# Mutating a minibinder against SsgA

The target was the sporulation and cell division protein SsgA from Amycolatopsis.

Target sequence: MSENIPAKHVAHSHDVVFARVVEGGEDVLLDVKLDYDTSDPFAIRACFLRDTPNEIDWLFSRELLVAGMIVPAGEGDVRISPTASDTATVQIDLKTPDGAATFTVAAEDLKSFLDCSEEIVPRGEETLWVDFDFELHRLVSG

Starting binder sequence: SIFFAFLLEFEELAKNEELRKDFIDFLIKRIEKKIKETKDEEKRKILEEYLKEVKEAAKIKSPIEFFKKLFELAHKYGFKPSAFPAVYKKVINR

Computed backbone of the complex, before any changes:
Amino acid sequence: MSENIPAKHVAHSHDVVFARVVEGGEDVLLDVKLDYDTSDPFAIRACFLRDTPNEIDWLFSRELLVAGMIVPAGEGDVRISPTASDTATVQIDLKTPDGAATFTVAAEDLKSFLDCSEEIVPRGEETLWVDFDFELHRLVSG
Amino acid sequence: SIFFAFLLEFEELAKNEELRKDFIDFLIKRIEKKIKETKDEEKRKILEEYLKEVKEAAKIKSPIEFFKKLFELAHKYGFKPSAFPAVYKKVINR
Repeated sequence: MSENIPAKHVAHSHDVVFARVVEGGEDVLLDVKLDYDTSDPFAIRACFLRDTPNEIDWLFSRELLVAGMIVPAGEGDVRISPTASDTATVQIDLKTPDGAATFTVAAEDLKSFLDCSEEIVPRGEETLWVDFDFELHRLVSG
Repeated sequence: SIFFAFLLEFEELAKNEELRKDFIDFLIKRIEKKIKETKDEEKRKILEEYLKEVKEAAKIKSPIEFFKKLFELAHKYGFKPSAFPAVYKKVINR
């Protein structure tokens, strides 16, 4: 009964501070915009370097972020893990064609955002908001 | 901007060839069904192009490269990435 996808969508955004780890130097602090939108209920969007020529959007699985706060999670271009030397932070390792970057973020801040997303769409209920047939319908609808 | 897919669900699909085949077959069948239901020639051609590209992506031997291509195509056609974990959920519940 996937044709009952809600027509109205809700979005939630927070600016959260990430620390880019710099070898041999002080961490570089970045404001990262985190977005959760019910139109993409499995995903968290993170916008780095917003409003600059180097702006980059990353799309994370919500489940990956939740899992990575507890134990190392992810393969390929993204790894999320509790920071071994600092239990108050979560480490995020990103790989791009241009190279690799390591970030940490306060676990409390990430958890607060994820908890907000859970209040909007509980995990396990994401498929009430999205369906592949619905996306095909959107593709051919004007 | 750069689109990247971080899917625990697709780690399972990368490890399980039979499950991955079922996932791919589900996508193809749903696209083919939508093509048959679409009367507008211009819109049907868009779906046919998407189907062709999904079928070409399915020939990629590396599971990780296949999923990267699939998400690249999602971006091209404006699909929400969440459609694919939703398909995964249906396939594992068959």

Every structure and every effect on binding described here was predicted by computer rather than measured.

## Round 1

The binder received F4->D, Y77->T and F79->Y. F4 had grazed target W58, L59 and D77, Y77 had rested on target L139, and F79 had nestled among target F132, E135, L136 and L139.

Once these mutations were made, the predicted interaction was severely undermined. The variant could not be placed reliably on the target. Adding polarity beside a leucine-rich patch may have hurt, but no single mutation could be blamed.

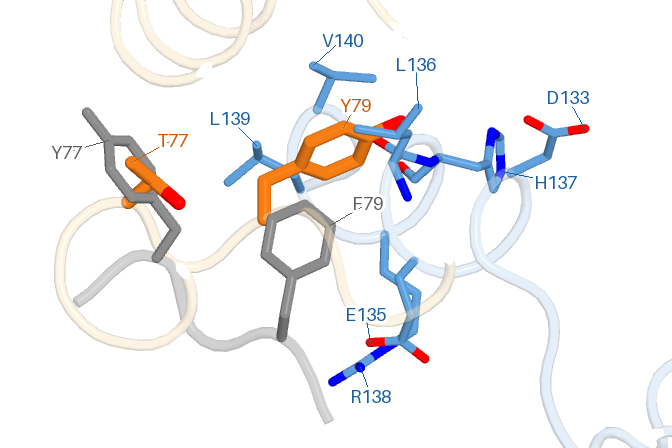
F79->Y and Y77->T overlaid on the parent pose near target E135, L136 and L139, with old side chains gray, new ones orange and target residues blue. Each close-up shows one of several predicted models, with close polar atoms joined by dashes; the description keeps to bonds found in a majority of the models.

## Round 2

K34->D and K90->L replaced two binder lysines. K34 had lain against target L136 and H137, and K90 had formed a salt bridge with target D131.

The pair made predicted binding much weaker, leaving no trustworthy model of the complex. Both mutations made the binder more negative near target D131 and D133, a plausible electrostatic penalty.

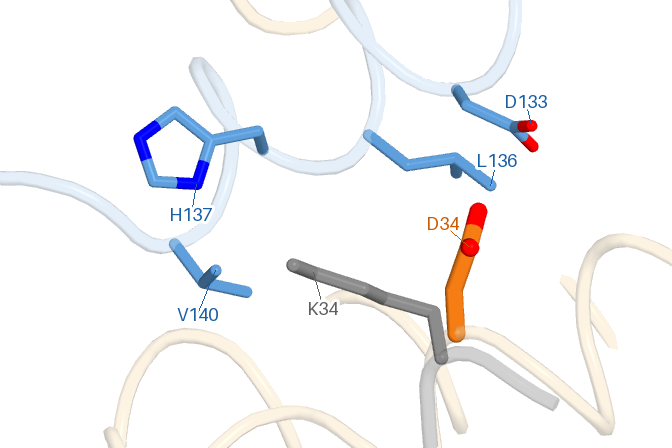
K34->D overlaid on the parent pose near target D133, L136 and H137.

## Round 3

P85->L changed a residue in the binder's fifth helix that touched target F42.

Checked in silico, it looked like a wash, and the parent sequence was kept. Leucine still met target F42, while contacts near the binder's N-terminus were reshuffled. A longer hydrophobic side chain apparently offered no net advantage.

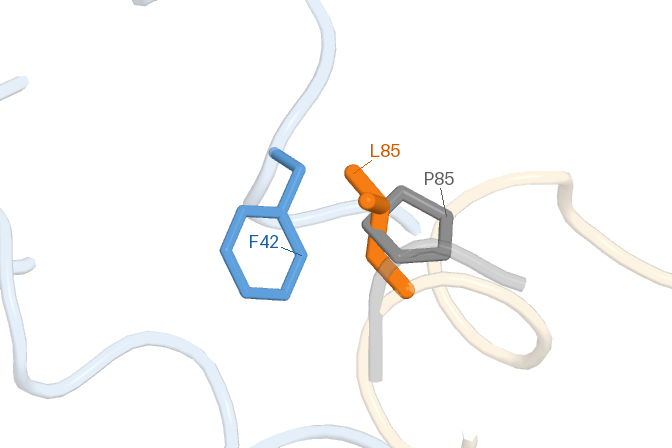
P85->L beside target F42.

## Round 4

F4->A was paired with R30->M. Binder F4 had only brushed the target, whereas R30 had leaned on target F132 and formed a salt bridge with D133.

With both in place, the modelled interaction was greatly weakened. A4 remained marginal, and M30 touched both target residues without the charge pairing. The missing salt bridge was a likely cost, though F4 might also have supported the binder's fold.

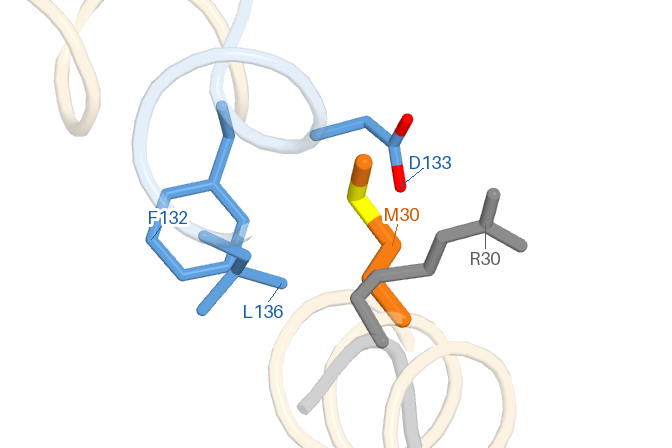
R30->M beside target F132, D133 and L136.

## Round 5

S1->R altered the binder's first residue, which had skimmed target E55 and D57. F79->W enlarged the ring facing target F132, E135, L136 and L139.

These mutations made computed binding far weaker. R1 gained a backbone hydrogen bond with target D57, but W79 retained only target E135, and binder I46 and Y50 lost target L139 and L136, respectively. Tryptophan may have been bulky enough to push these surfaces apart.

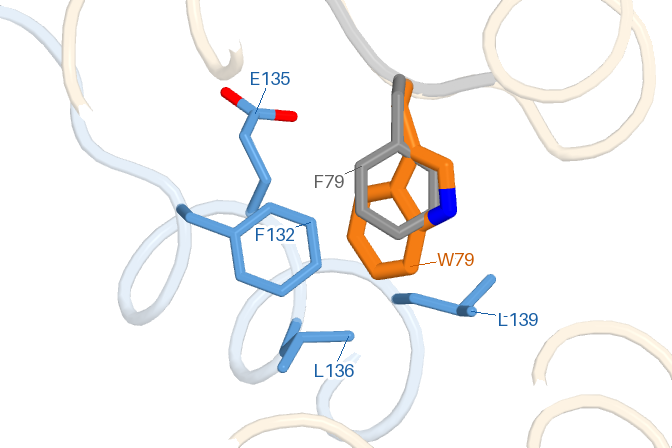
F79->W beside target F132, E135, L136 and L139.

## Round 6

P85->V again replaced the binder proline facing target F42.

In silico, this looked like an upgrade, and the variant became the parent sequence. V85 kept the F42 contact. Binder K34 gained a hydrogen bond to target H137, and binder E11 no longer sat near the like-charged target E75, although binder K68 lost its salt bridge to target D77. Compact, branched valine may have fitted better than proline or leucine, but these mixed changes did not settle why.

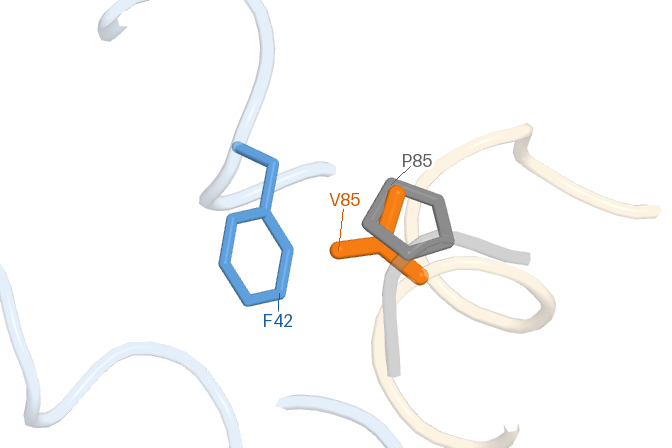
P85->V beside target F42.

## Round 7

S1->A removed the hydroxyl from binder S1, whose backbone now hydrogen-bonded to target D77.

Once it was made, the predicted interaction stayed about level with the parent sequence, which was retained. A1 bonded to the backbone of target D57, and binder K68 regained target D77. The serine side chain seemed dispensable.

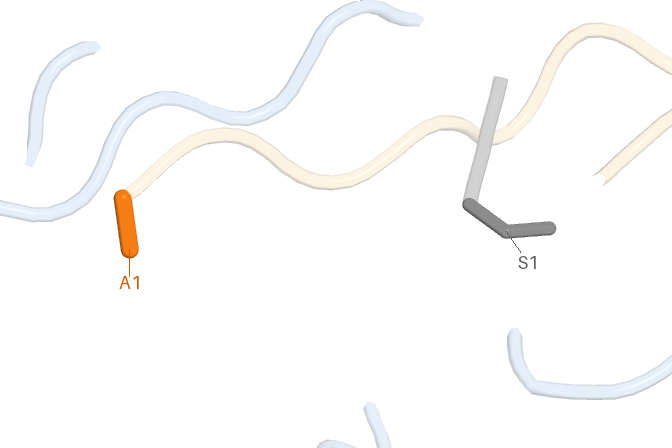
S1->A with the old binder overlaid on the new pose and no target residue near enough to draw.

## Round 8

F6->N, L27->V and R30->F came together. Binder F6 had sat against target F42, A43, L59 and S61. L27 and R30 had flanked target F132, with R30 also pairing with target D133.

The trio made predicted binding much weaker. N6 merely grazed target S61, V27 scarcely reached target F132, and F30 touched that ring but offered no salt bridge. Binder K90 also lost target D131. Poorer hydrophobic contact and lost charge pairs probably both contributed.

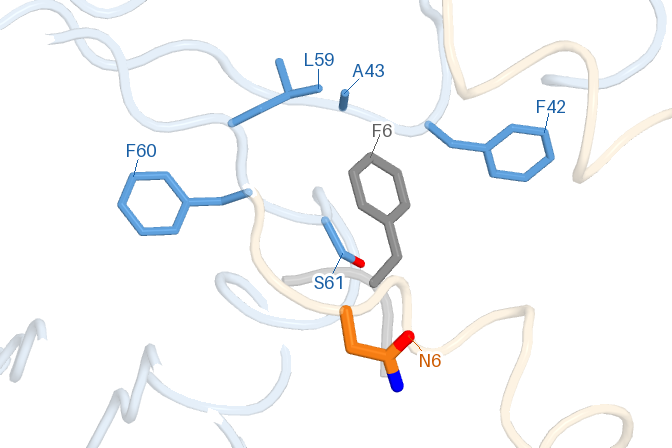
F6->N beside target F42, A43, L59 and S61.

## Round 9

L7->S accompanied S82->N. Binder L7 had touched target G74 and E75. S82 had tucked among target D40, P41, F42 and V130, hydrogen-bonding to D40 and the backbone of F42.

Checked computationally, this looked like a large downgrade. S7 only brushed target S61. N82 kept a hydrogen bond to target D40 and contact with F42 but lost the rest, suggesting that asparagine was too large for the niche. L7->S may have added to the cost.

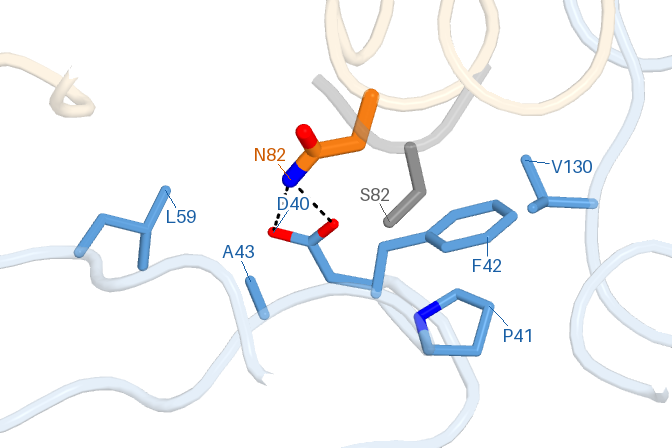
S82->N beside target D40, P41, F42 and V130.

## Round 10

F3->Y was combined with K80->P. F3, on the binder's strand, had lacked any lasting target contact. K80, in a loop, had touched target D40 and sat near the like-charged target R45.

Once both were made, the predicted interaction was strengthened, and both entered the parent sequence. Y3 lay against target I56, W58, T96 and P97 and formed backbone hydrogen bonds with D57 and L59, as neighboring strands do in a sheet. P80 touched target D40 and E135. Better strand pairing, relief of charge repulsion or a stiffer loop could each have helped.

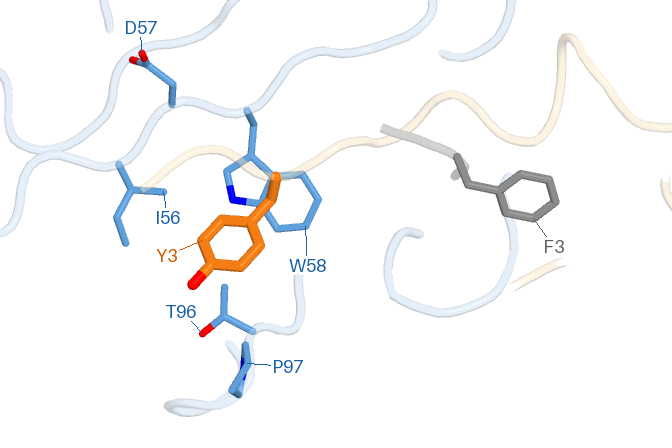
F3->Y near target I56, D57, W58, T96 and P97, with the old binder overlaid on the new pose.

## Round 11

T38->L changed a binder loop residue that had hardly reached target V140.

It made predicted binding essentially no different and was not kept. L38 settled against V140, and binder L47 picked up target L139. Extra hydrophobic contact at this edge apparently added little.

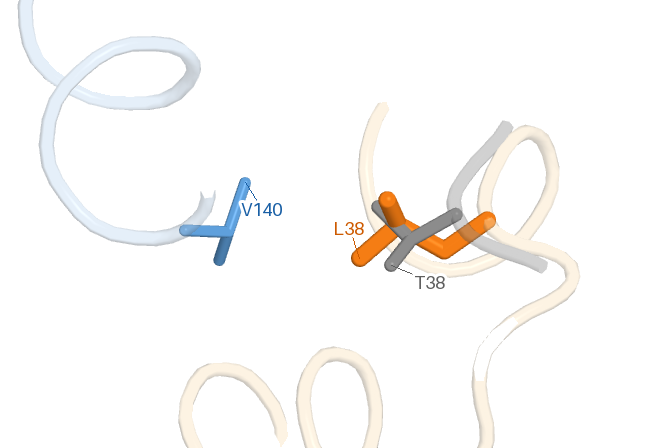
T38->L beside target V140.

## Round 12

Y50->V shortened a binder residue resting on target L136, while S82->F put a ring in the niche formed by target D40, P41, F42 and V130.

In silico, the pair looked like a major step down. V50 only skimmed target L139. F82 lost serine's side-chain hydrogen bonds and reached target F42, A43, L59, F60 and S61, while binder F6 lost its hold on F42, A43 and F60. The new ring seemed to compete with F6 for the same surface.

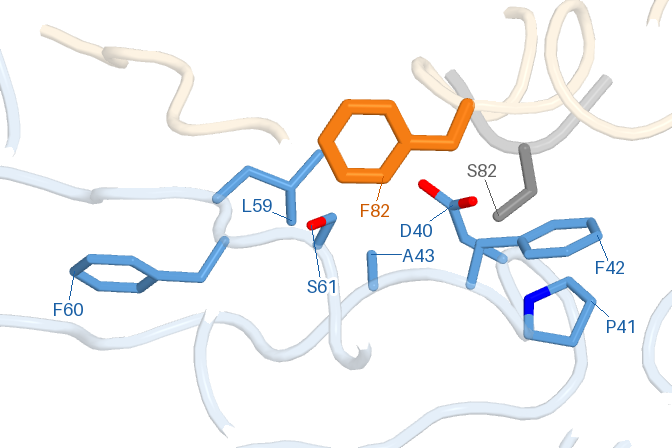
S82->F beside target D40, F42, A43, L59 and F60.

## Round 13

R30->W and V85->W introduced tryptophans. Binder R30 had engaged target F132 and D133, and V85 had touched target F42.

With these changes, the modelled interaction was sharply undermined. W30 kept both partners, but a hydrogen bond replaced the salt bridge. W85 still met target F42, while binder S82 lost target V130. Lost charge or crowding could have been responsible.

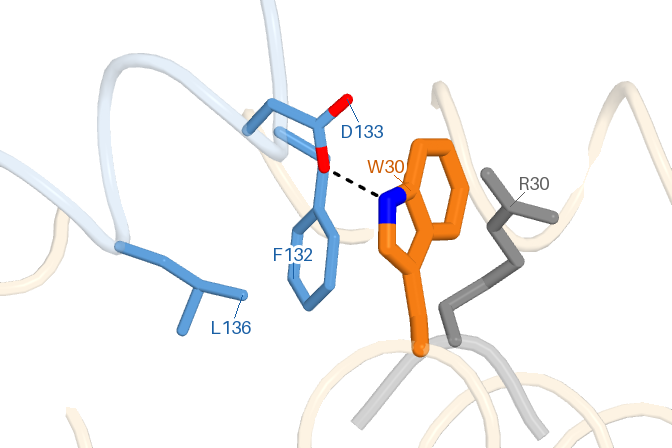
R30->W beside target F132, D133 and L136.

## Round 14

E9->Y came with K34->R. Binder E9 had hydrogen-bonded to target S61, and K34 had lain along target L136 and H137, hydrogen-bonding to the latter.

The mutations left computed binding about the same, and neither was kept. Y9 hydrogen-bonded to the backbone of target F42, R62 and E63. R34 still touched target L136 and H137 but bonded to the backbone of D133. Arginine plausibly stood in for lysine as another long, positive side chain.

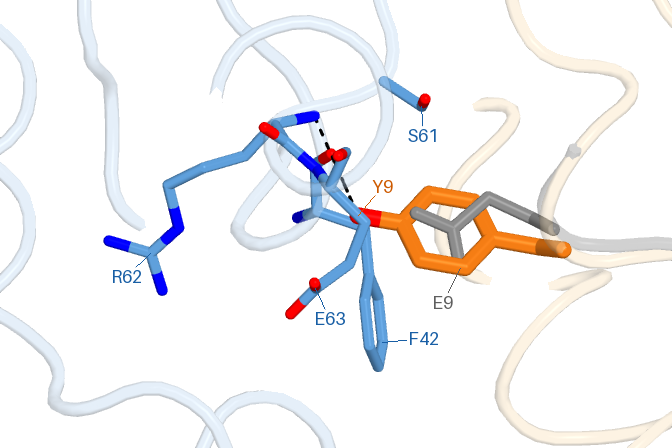
E9->Y beside target F42, S61, R62 and E63.

## Round 15

The binder received F6->L, K34->A and S82->N. F6 had covered target F42, A43 and L59 through S61, K34 had met target L136 and H137, and S82 had bonded to target D40 and F42.

Checked by computation, this looked like a steep downgrade, with no dependable bound arrangement. Disturbing several anchors at once was the likely cause, though their shares could not be separated.

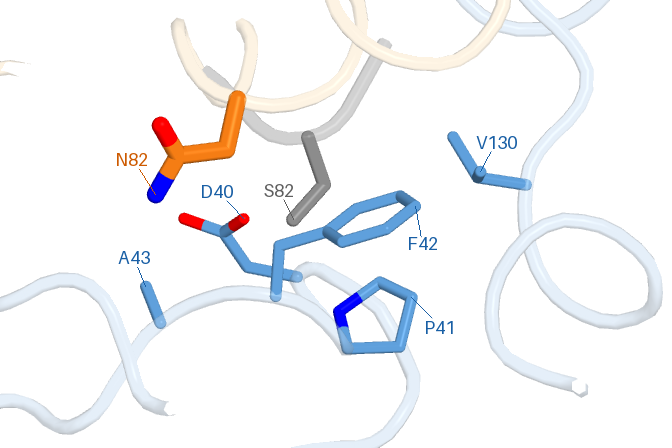
S82->N with target D40, P41, F42 and V130.

## Round 16

S82->A removed the binder hydroxyl that bonded to target D40 and F42, and V85->A trimmed another side chain touching F42.

Once both were made, the predicted interaction was greatly weakened. The alanines kept the same neighbors, and A82 retained its backbone bond to target D40, but the side-chain hydrogen bonds disappeared. This pointed to the hydroxyl, although the smaller residue at 85 may also have mattered.

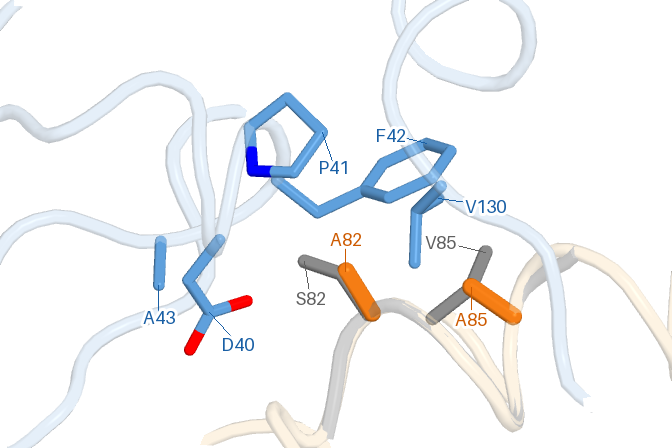
S82->A and V85->A beside target D40, P41, F42 and V130.

## Round 17

L73->I, F79->I and P81->V were made together. Binder L73 had made no consistent target contact, F79 had touched target E135, L136 and L139, and P81 had rested on target L59.

The trio made predicted binding stronger and joined the parent sequence. I73 stayed out of the interface, I79 only grazed the target helix, and V81 still met target L59. These contacts did not explain the gain, which may have come from adjustments within the binder.

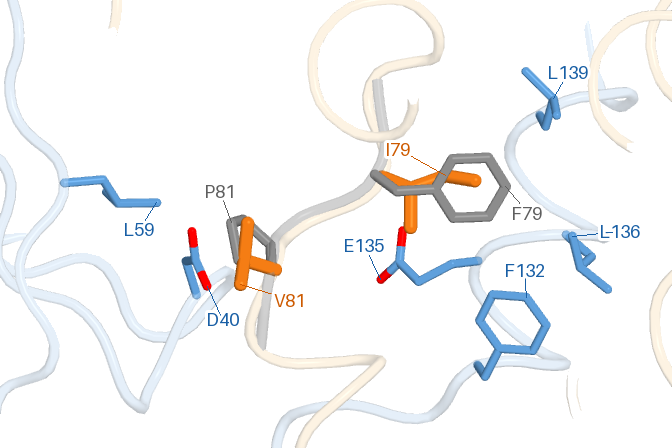
F79->I and P81->V near target L59, F132, E135, L136 and L139.

## Round 18

E9->D shortened the binder side chain that both touched and hydrogen-bonded to target S61.

In silico, it looked like an even trade and was not adopted. D9 kept the hydrogen bond with less surface contact, and binder G78 lost a backbone bond to target R138. Either acid seemed adequate here.

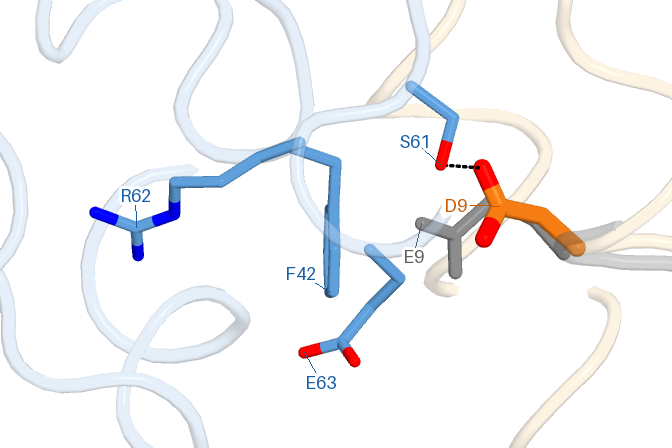
E9->D beside target F42, S61, R62 and E63.

## The final design

The best design came from round 17 and carried F3->Y, L73->I, F79->I, K80->P, P81->V and P85->V. It was predicted to bind far better than the start, with a confidently modelled interface.

Final binder sequence: SIYFAFLLEFEELAKNEELRKDFIDFLIKRIEKKIKETKDEEKRKILEEYLKEVKEAAKIKSPIEFFKKLFEIAHKYGIPVSAFVAVYKKVINR

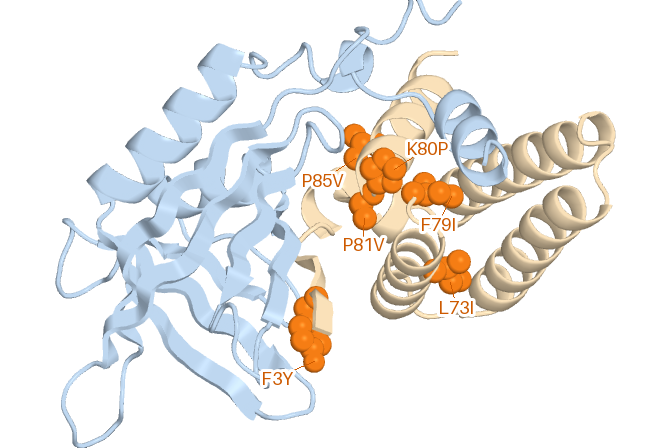
The final complex, with the target pale blue, the binder pale orange and side chains that differ from the start as orange spheres.

## What SsgA wanted from a binder

The predictions favored an N-terminal binder strand paired with target D57, L59 and S61, with tyrosine at position 3 against target W58 and P97 and phenylalanine at 6 spanning target F42 and L59. Around target D40 and F42, they favored a small, hydrogen-bonding serine at binder position 82 and valine at 85, the only improvement traced to a single mutation. Binder P80 and V81 were favored as parts of combinations.

Along target F132, L136, L139 and V140, the preferred models placed hydrophobic binder residues, including L27, I31, I46, L47, Y50 and F84. Positive side chains bordered them, with binder R30 and K90 pairing with target D133 and D131, and lysine or arginine at 34.

The predictions argued against removing those charges, replacing binder S82, shrinking F6, or putting larger aromatics at 79 or 85, although each warning came from combined mutations. Extra contacts at binder positions 9 and 38 brought no clear predicted benefit.